# Fitting a helical minibinder to a hemerythrin-like protein

A surface that mixes aromatic and aliphatic side chains with acids, amides and lysines poses a difficult chemical problem: a binder must cover the nonpolar groups without depriving their polar neighbours of hydrogen bonds. The target here, a hemerythrin-like metal-binding protein from Bacillota, spreads such a surface across its helices and loops. All structures and binding outcomes below are computed, not measured.

Target sequence: MVFWKWEDAYLTNISRFDKHHQKLAGLINQLYTDVFECEDMNRKQLLIKNSLDELIDYTYYHFIAEEELMIKHKYPDYVAHKEDHDQFKMEINKLMERHKDNTLIWTIPIFQFLQDWITFHILNSDKKYAPFLINRM

Starting minibinder, 79 residues: LEEEIEELQRQIDELAELENEVHALMFEVQAMESSPENKRISKELFKLEKEVLATVIEVHNKQLPLKIMLHEEKKRASQ

In silico complex, binder last:
């Protein structure tokens, strides 16, 4: 079962970033599988750590790519966009810290948070900057 | 629309709590003395957990389009 079913409504028409967004959705689906479909508690903790590490690393990679492009083309709302990025980075790092401390209970609302954040970030922020950048690229 | 999203969230939260309880029981049984009966009970609990997960995902999939719809309504109202 797939937790996040990707839809074309998420496309920004900046092909590079559309690929990044689809990869992020795939990494969230992998984390879901590690949390809910692993029967072995000992393997589960390592699988979750590895999937969450990959999600965090790819999130940073994607955010840097967006921020660099916005700076290069002097996107007017860059500061607000970066603030959104910084807030999400703090939240996903908190998930990792609590996983490492064994103080995190993995639940469906955590996956709702991850999906909601990326969904509404795309719909509000990324789709807003795409027309600006396409005309300048 | 907000009221429906909130009701669906209550259902998701309840199902997620049930899933966590089933999950915890499954692994408690796995930690017990290994026996055919304990292995059978653990696998039945895992099957139940999967059924609960399928249900909560169905509710989530009903809720997400409503959240997007509400978001778009609030966006238009702020213009």
């Amino acid at each position: 079962m797939v937790f996040w079913k990707w839809e074309d409504a998420y496309l920004t028409n900046i092909s590079r970033f559309d690929k990044h967004h689809q990869k992020l959705a795939g990494l969230i689906n992998q984390l879901y599988t590690d949390v809910f479909e692993c029967e072995d508690m000992n393997r589960k903790q390592l699988l979750i750590k590895n999937s969450l590490d990959e999600l965090i690393d790819y999130t940073y990679y994607h955010f840097i790519a967006e921020e660099e492009l916005m700076i290069k083309h002097k996107y007017p709302d860059y500061v607000a966009h970066k603030e959104d990025h910084d807030q999400f980075k703090m939240e996903i790092n908190k998930l990792m810290e609590r996983h490492k401390d064994n103080t995190l209970i993995w639940t469906i609302p955590i996956f709702q948070f991850l999906q909601d954040w990326i969904t509404f970030h795309i719909l509000n922020s990324d789709k807003k900057y795409a027309p600006f950048l396409i005309n300048r690229m | 629309l907000e009221e429906e999203i909130e009701e669906l969230q209550r259902q998701i939260d309840e199902l997620a709590e049930l899933e966590n309880e089933v999950h915890a029981l499954m692994f408690e049984v796995q930690a017990m003395e290994s026996s055919p009966e304990n292995k059978r009970i653990s696998k039945e609990l895992f099957k139940l957990e999967k059924e609960v997960l399928a249900t909560v995902i169905e509710v989530h999939n009903k809720q997400l389009p409503l959240k997007i719809m509400l978001h778009e309504e609030k966006k238009r109202a702020s213009q």

Each variant is built on the reference, the best design so far, and compared with it. Edited residues always belong to the binder, and their contact partners to the target.

## Lys75 to His

Lys75, late in the binder's second helix, only grazes target Leu123. Modelled in complex with the target, the histidine variant seems no different as a binder. His75 brushes target Lys127 instead, so one marginal contact replaces another. The reference stands.

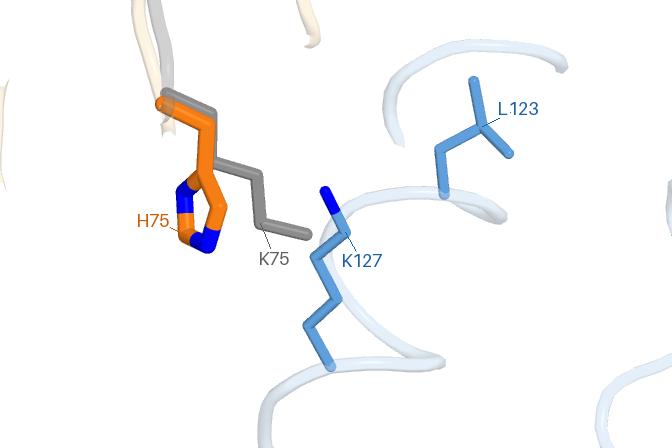
Lys75 to His near target Leu123 and Lys127, with the old side chain in gray, the new in orange and target residues in blue. Each close-up shows one of several predicted models, with close polar atoms joined by dashes; the text counts only contacts that most of the models share.

## Glu19 to Asp, Leu53 to Ala and Ala54 to Ser

Glu19, in the first helix, rests on target Phe36. In the second, Leu53 lies against target Phe36 and Ile108, while Ala54 skims Met1. Predicted target engagement is comparable to the reference, and the edits are not kept. Asp19 makes only glancing contacts and Ser54 no lasting ones, but Ala53 meets target Tyr32 and Phe36, with a backbone hydrogen bond to the tyrosine. Binder Ala16 now reaches Ile108, perhaps compensating for the lost leucine.

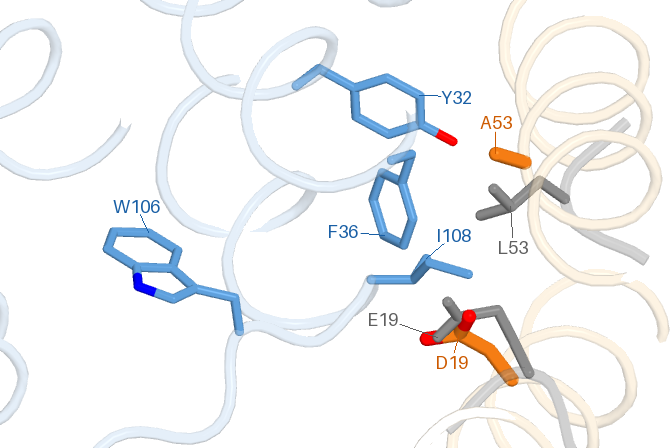
Leu53 to Ala and Glu19 to Asp, with target Tyr32, Phe36, Trp106 and Ile108.

## Phe27 to Tyr, Gln63 to Lys and His71 to Met

Phe27 covers target Met41, Gln63 hydrogen-bonds to Gln112, and His71 lies against Phe120 and bonds to Asn124. The computed verdict on binding is much worse. Tyr27 bonds to target Lys44 and Met71 spreads over Phe120, Leu123 and Asn124, but the original hydrogen bonds disappear, as does binder Ile12's contact with Gln112. Loosening around target Gln112 may contribute, although no single edit can be blamed.

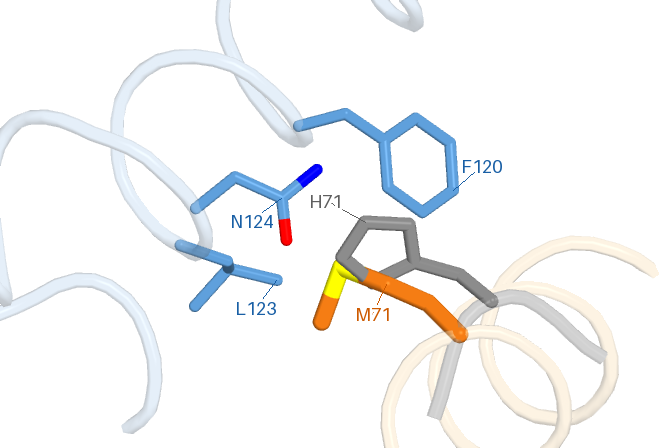
His71 to Met, with target Phe120, Leu123 and Asn124.

## Lys50 to Gln

Lys50, in the second helix, forms a salt bridge with target Glu37. The modelled glutamine variant appears to be a stronger binder and becomes the reference. Gln50 hydrogen-bonds to the backbone of target Phe36, while binder Gln30 gains a bond to the Glu39 backbone and Phe46 settles against Glu37. Exposed salt bridges often contribute little in water, and the shorter, neutral amide plausibly seats the binder better beside this target loop.

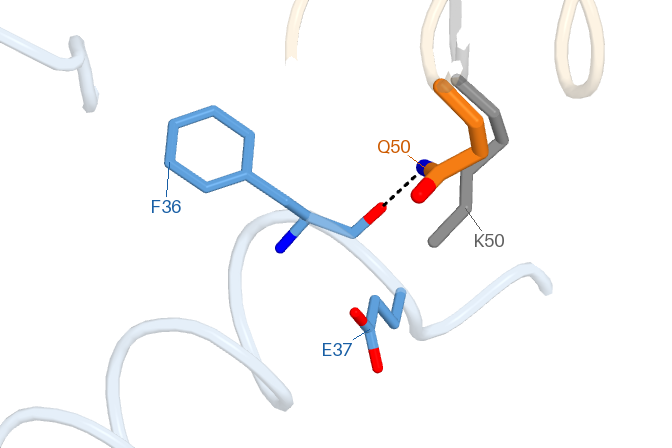
Lys50 to Gln, with target Phe36 and Glu37.

## Gln9 to Ser, Gln50 to Tyr and Asn61 to Phe

Gln9 bonds to target Gln112 and Gln50 to the Phe36 backbone, while Asn61 is only in passing contact with Phe3. Predicted engagement falls far below the reference. The variant has no reliable placement on the target, so its contacts cannot be read. Removing hydrogen-bonding amides while introducing bulky rings could plausibly disturb the fit.

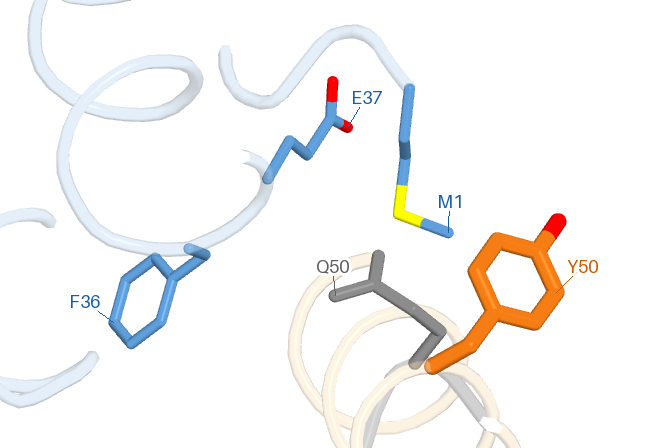
Gln50 to Tyr, laid onto the reference pose, with target Met1, Phe36 and Glu37.

## Phe46 to Gln, Leu53 to Thr and Leu64 to Phe

Along the second helix, Phe46 lies over target Glu37 and Glu39, Leu53 meets Phe36 and Ile108, and Leu64 grazes Tyr10, Gln115 and Asp116. Computed binding worsens sharply. Phe64 reaches target Gln115 and Thr119, but Gln46 finds no stable partner, Thr53 retains only Phe36, and binder Glu19 and His23 lose contacts. Since alanine was accommodated at 53 alongside other edits, lost bulk there is an unconvincing explanation by itself.

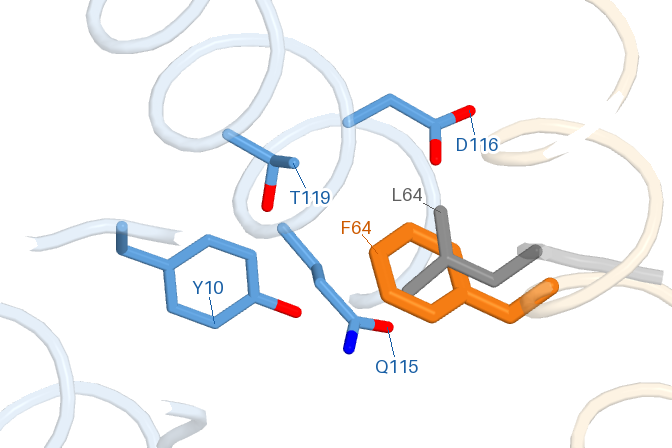
Leu64 to Phe, with target Tyr10, Gln115, Asp116 and Thr119.

## Gln30 to Arg, Phe46 to Asn and Lys67 to Tyr

Gln30 bonds to the target Glu39 backbone and touches Met41, Phe46 covers Glu37 and Glu39, and Lys67 pairs with Asp116 while lying along Phe120. In the model this variant is a far weaker binder, with no dependable pose. Both variants that make position 46 polar thus fare badly, which suggests that the ring matters, though neither isolates it.

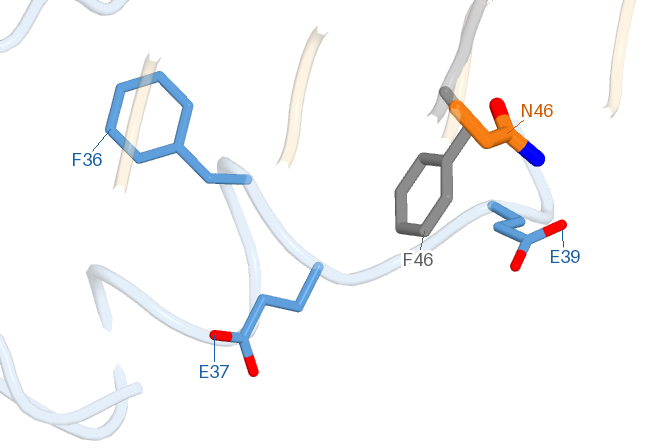
Phe46 to Asn, laid onto the reference pose, with target Phe36, Glu37 and Glu39.

## Lys75 to Leu

Lys75 still sits at the rim, just within reach of target Leu123. Predicted engagement matches the reference, which is retained. Leu75, like the histidine, merely brushes target Lys127. The position is probably too peripheral for charge or hydrophobicity to count for much.

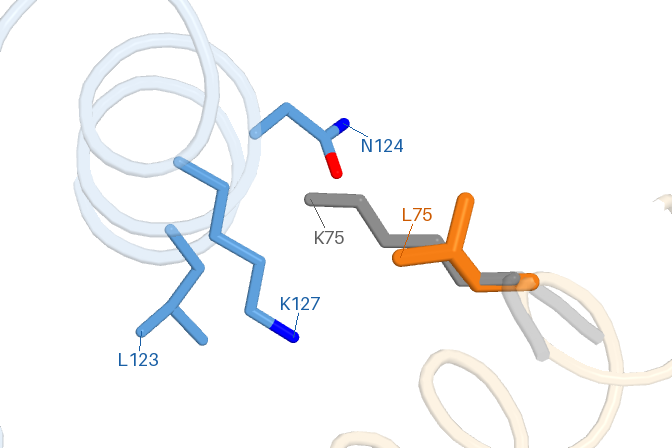
Lys75 to Leu, with target Leu123, Asn124 and Lys127.

## Glu19 to Thr

Glu19 leans on target Phe36. The computed binding verdict is steady, and glutamate stays. Thr19 makes no persistent contact, so in this pose the Phe36 contact seems dispensable.

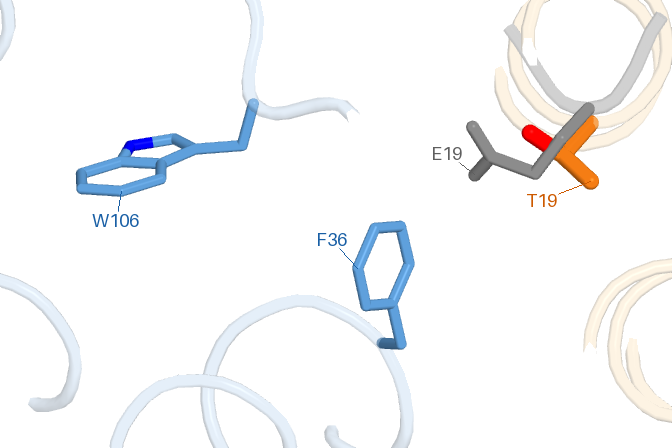
Glu19 to Thr, with target Phe36 and Trp106.

## Ser35 to Thr, Ile57 to Phe and His60 to Met

Ser35, in the loop between the binder's helices, has no regular partner. Ile57 touches target Met1, Phe3 and Tyr32, while His60 rests on Phe3 and bonds to Gln115. The modelled variant is seemingly a stronger binder, and all three edits enter the reference.

Thr35 remains uninvolved, Phe57 meets target Phe3, and Met60 extends across Phe3, Phe111, Gln112 and Gln115. The pose shifts: binder Ala16 and Glu19 come against target Ile108, and Gln30 bonds to the Met41 backbone, while Glu19 leaves Phe36 and His23 releases Lys44. A flexible, nonpolar methionine may suit the aromatic patch better than imidazole, but the credit belongs to the edits as a set.

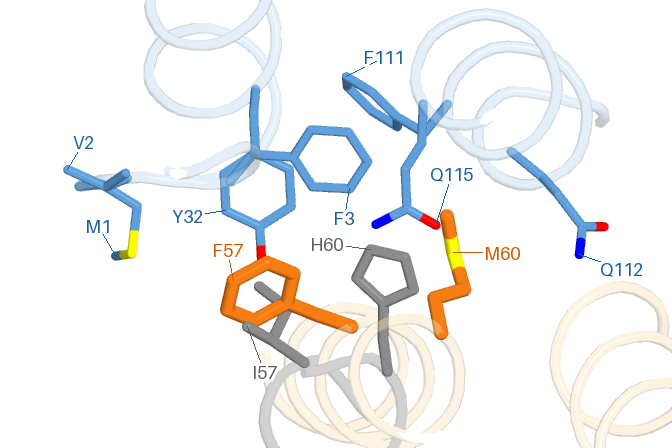
His60 to Met and Ile57 to Phe, with target Met1, Val2, Phe3, Tyr32, Phe111, Gln112 and Gln115.

## His23 to Asn

His23, in the first helix, now contacts target Met41 and Ile105. Predicted engagement is much like that of the reference, so histidine remains. Asn23 keeps Met41 and meets Leu104, while binder Asn20 gains a bond to the target Ile105 backbone. A ring appears unnecessary here.

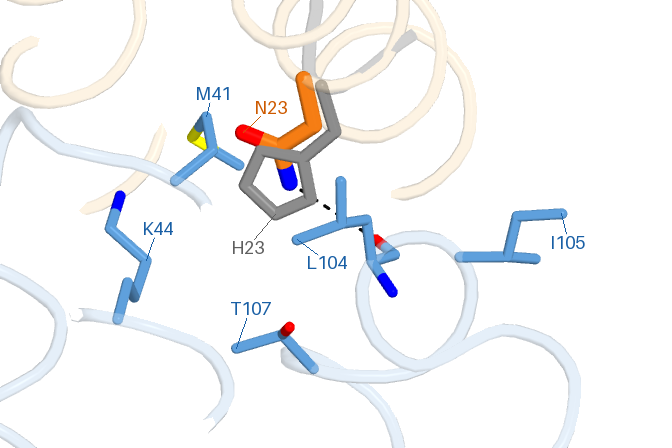
His23 to Asn, with target Met41, Lys44, Leu104, Ile105 and Thr107.

## Glu19 to Asn, His23 to Asn and Met60 to His

In the shifted pose, Glu19 bonds to target Thr107 and the Ile108 backbone. His23 touches Met41 and Ile105, and Met60 spans Phe3, Phe111, Gln112 and Gln115. Computed binding deteriorates greatly. Both asparagines make only faint contacts, and His60 recovers its bond to target Gln115 but misses Phe111 and Gln112. Binder Ser42 and Lys43 also lose hydrogen bonds to target Glu39. Because Asn23 alone was tolerated, suspicion falls on positions 19 and 60.

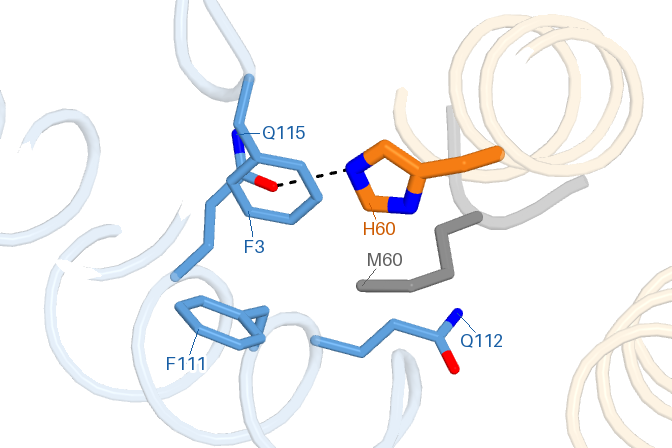
Met60 to His, with target Phe3, Phe111, Gln112 and Gln115.

## His71 to Arg

His71 rests against target Phe120. The modelled arginine variant emerges as a much weaker binder. Arg71 keeps Phe120, adds Leu123 and bonds to Asn124, so its local contacts do not explain the loss. Farther off, binder Glu19, Met26 and Gln30 lose contacts with target Ile108 and Met41. A long side chain here may displace the whole binder, an inference consistent with the earlier variant containing Met71.

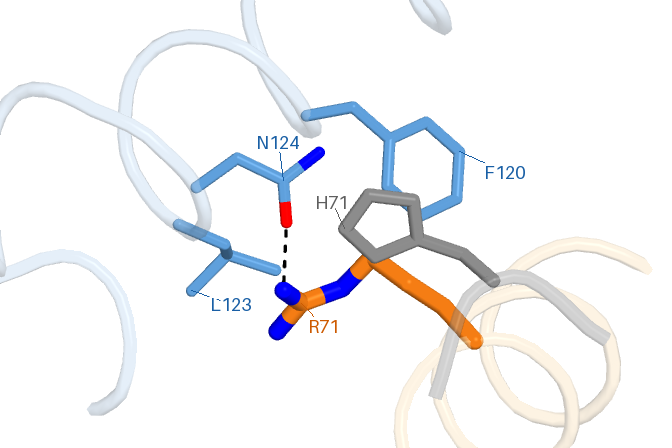
His71 to Arg, with target Phe120, Leu123 and Asn124.

## Met26 to Arg

Met26, in the first helix, lies against target Glu39 and Met41. Predicted engagement is reduced relative to the reference. Arg26 keeps Met41 and bonds to the Glu39 backbone, but brings positive charge close to target Lys44. Binder Gln30 and Ser42 lose hydrogen bonds to the same loop. Repulsion and local disruption probably outweigh the new bond.

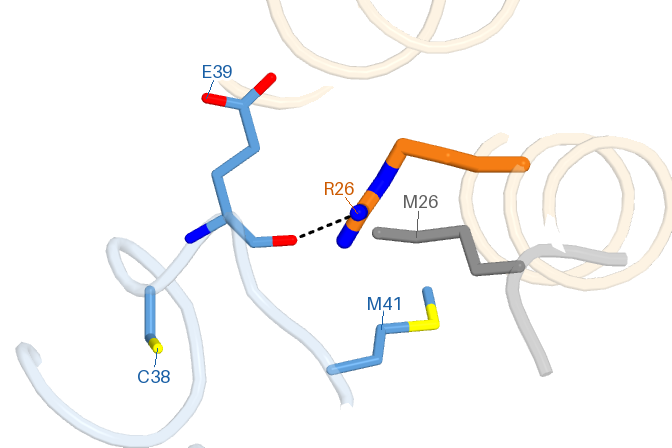
Met26 to Arg, with target Cys38, Glu39 and Met41.

## Ile12 to His

Ile12, early in the first helix, sits against target Gln112. The computed verdict is far poorer binding. His12 touches both Gln112 and Ile108, yet binder His23 leaves target Met41 and Gln30 loses its bonds to the Glu39 and Met41 backbone. The polar ring may fit awkwardly and tilt the helix away from that loop.

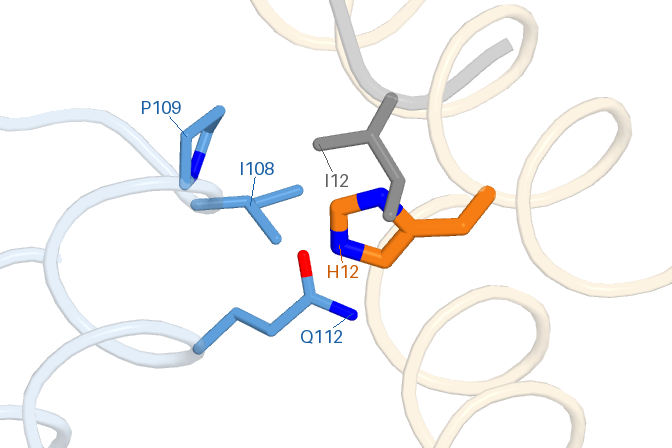
Ile12 to His, with target Ile108, Pro109 and Gln112.

## Met60 to Ile

Met60 reaches target Phe3, Phe111, Gln112 and Gln115. Modelled with the target, the isoleucine variant looks a weaker binder. Ile60 retains only Gln112, and binder Met26, Phe27 and Gln30 lose contacts with the target loop. Hydrophobicity alone seems insufficient: methionine's unbranched length probably lets it reach Phe111, which both isoleucine and histidine miss.

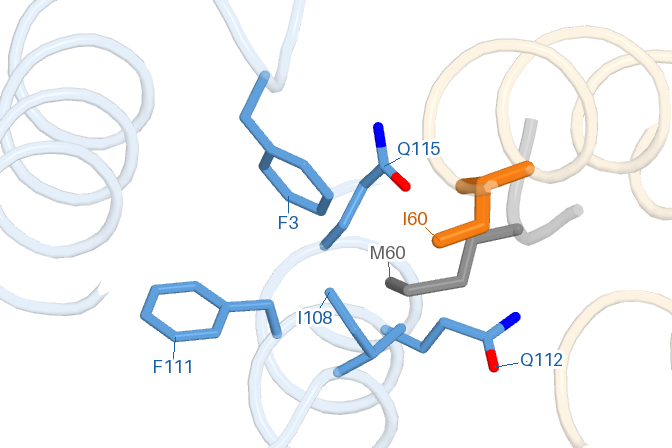
Met60 to Ile, with target Phe3, Ile108, Phe111, Gln112 and Gln115.

## What this target wants from a binder

The best design carries Ser35 to Thr, Lys50 to Gln, Ile57 to Phe and His60 to Met. It is predicted to bind better than the starting design, through a confidently modelled interface.

Final sequence: LEEEIEELQRQIDELAELENEVHALMFEVQAMESTPENKRISKELFKLEQEVLATVFEVMNKQLPLKIMLHEEKKRASQ

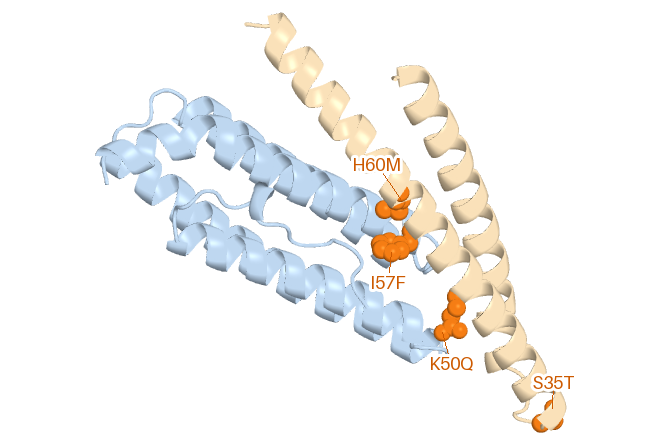
The final complex, with the target in pale blue, the binder in pale orange and side chains that differ from the start as orange spheres.

The predictions favor a long, flexible, nonpolar side chain at binder position 60, reaching target Phe3 and Phe111, with Phe57 alongside. At 50 they favor a neutral amide bonded to the target Phe36 backbone. Around the target loop bearing Glu39 and Met41, they support keeping uncharged Met26 and, less directly, Gln30 and aromatic Phe46.

Aliphatic Ile12 against target Gln112 and compact His71 against Phe120 are also preferred to the replacements tried. Binder Gln9 and Gln63 bond to target Gln112, and Lys67 pairs with Asp116, though none is tested alone. Positions 23 and 75 appear tolerant, whereas the tolerance at 19 is established only for the earlier pose.

The predictions discourage arginine at 26 or 71, histidine at 12 and isoleucine at 60. More generally, they favor edits that preserve the fit along both helices, since a side chain can gain neighbours while the binder loses its hold on the target loop around Met41.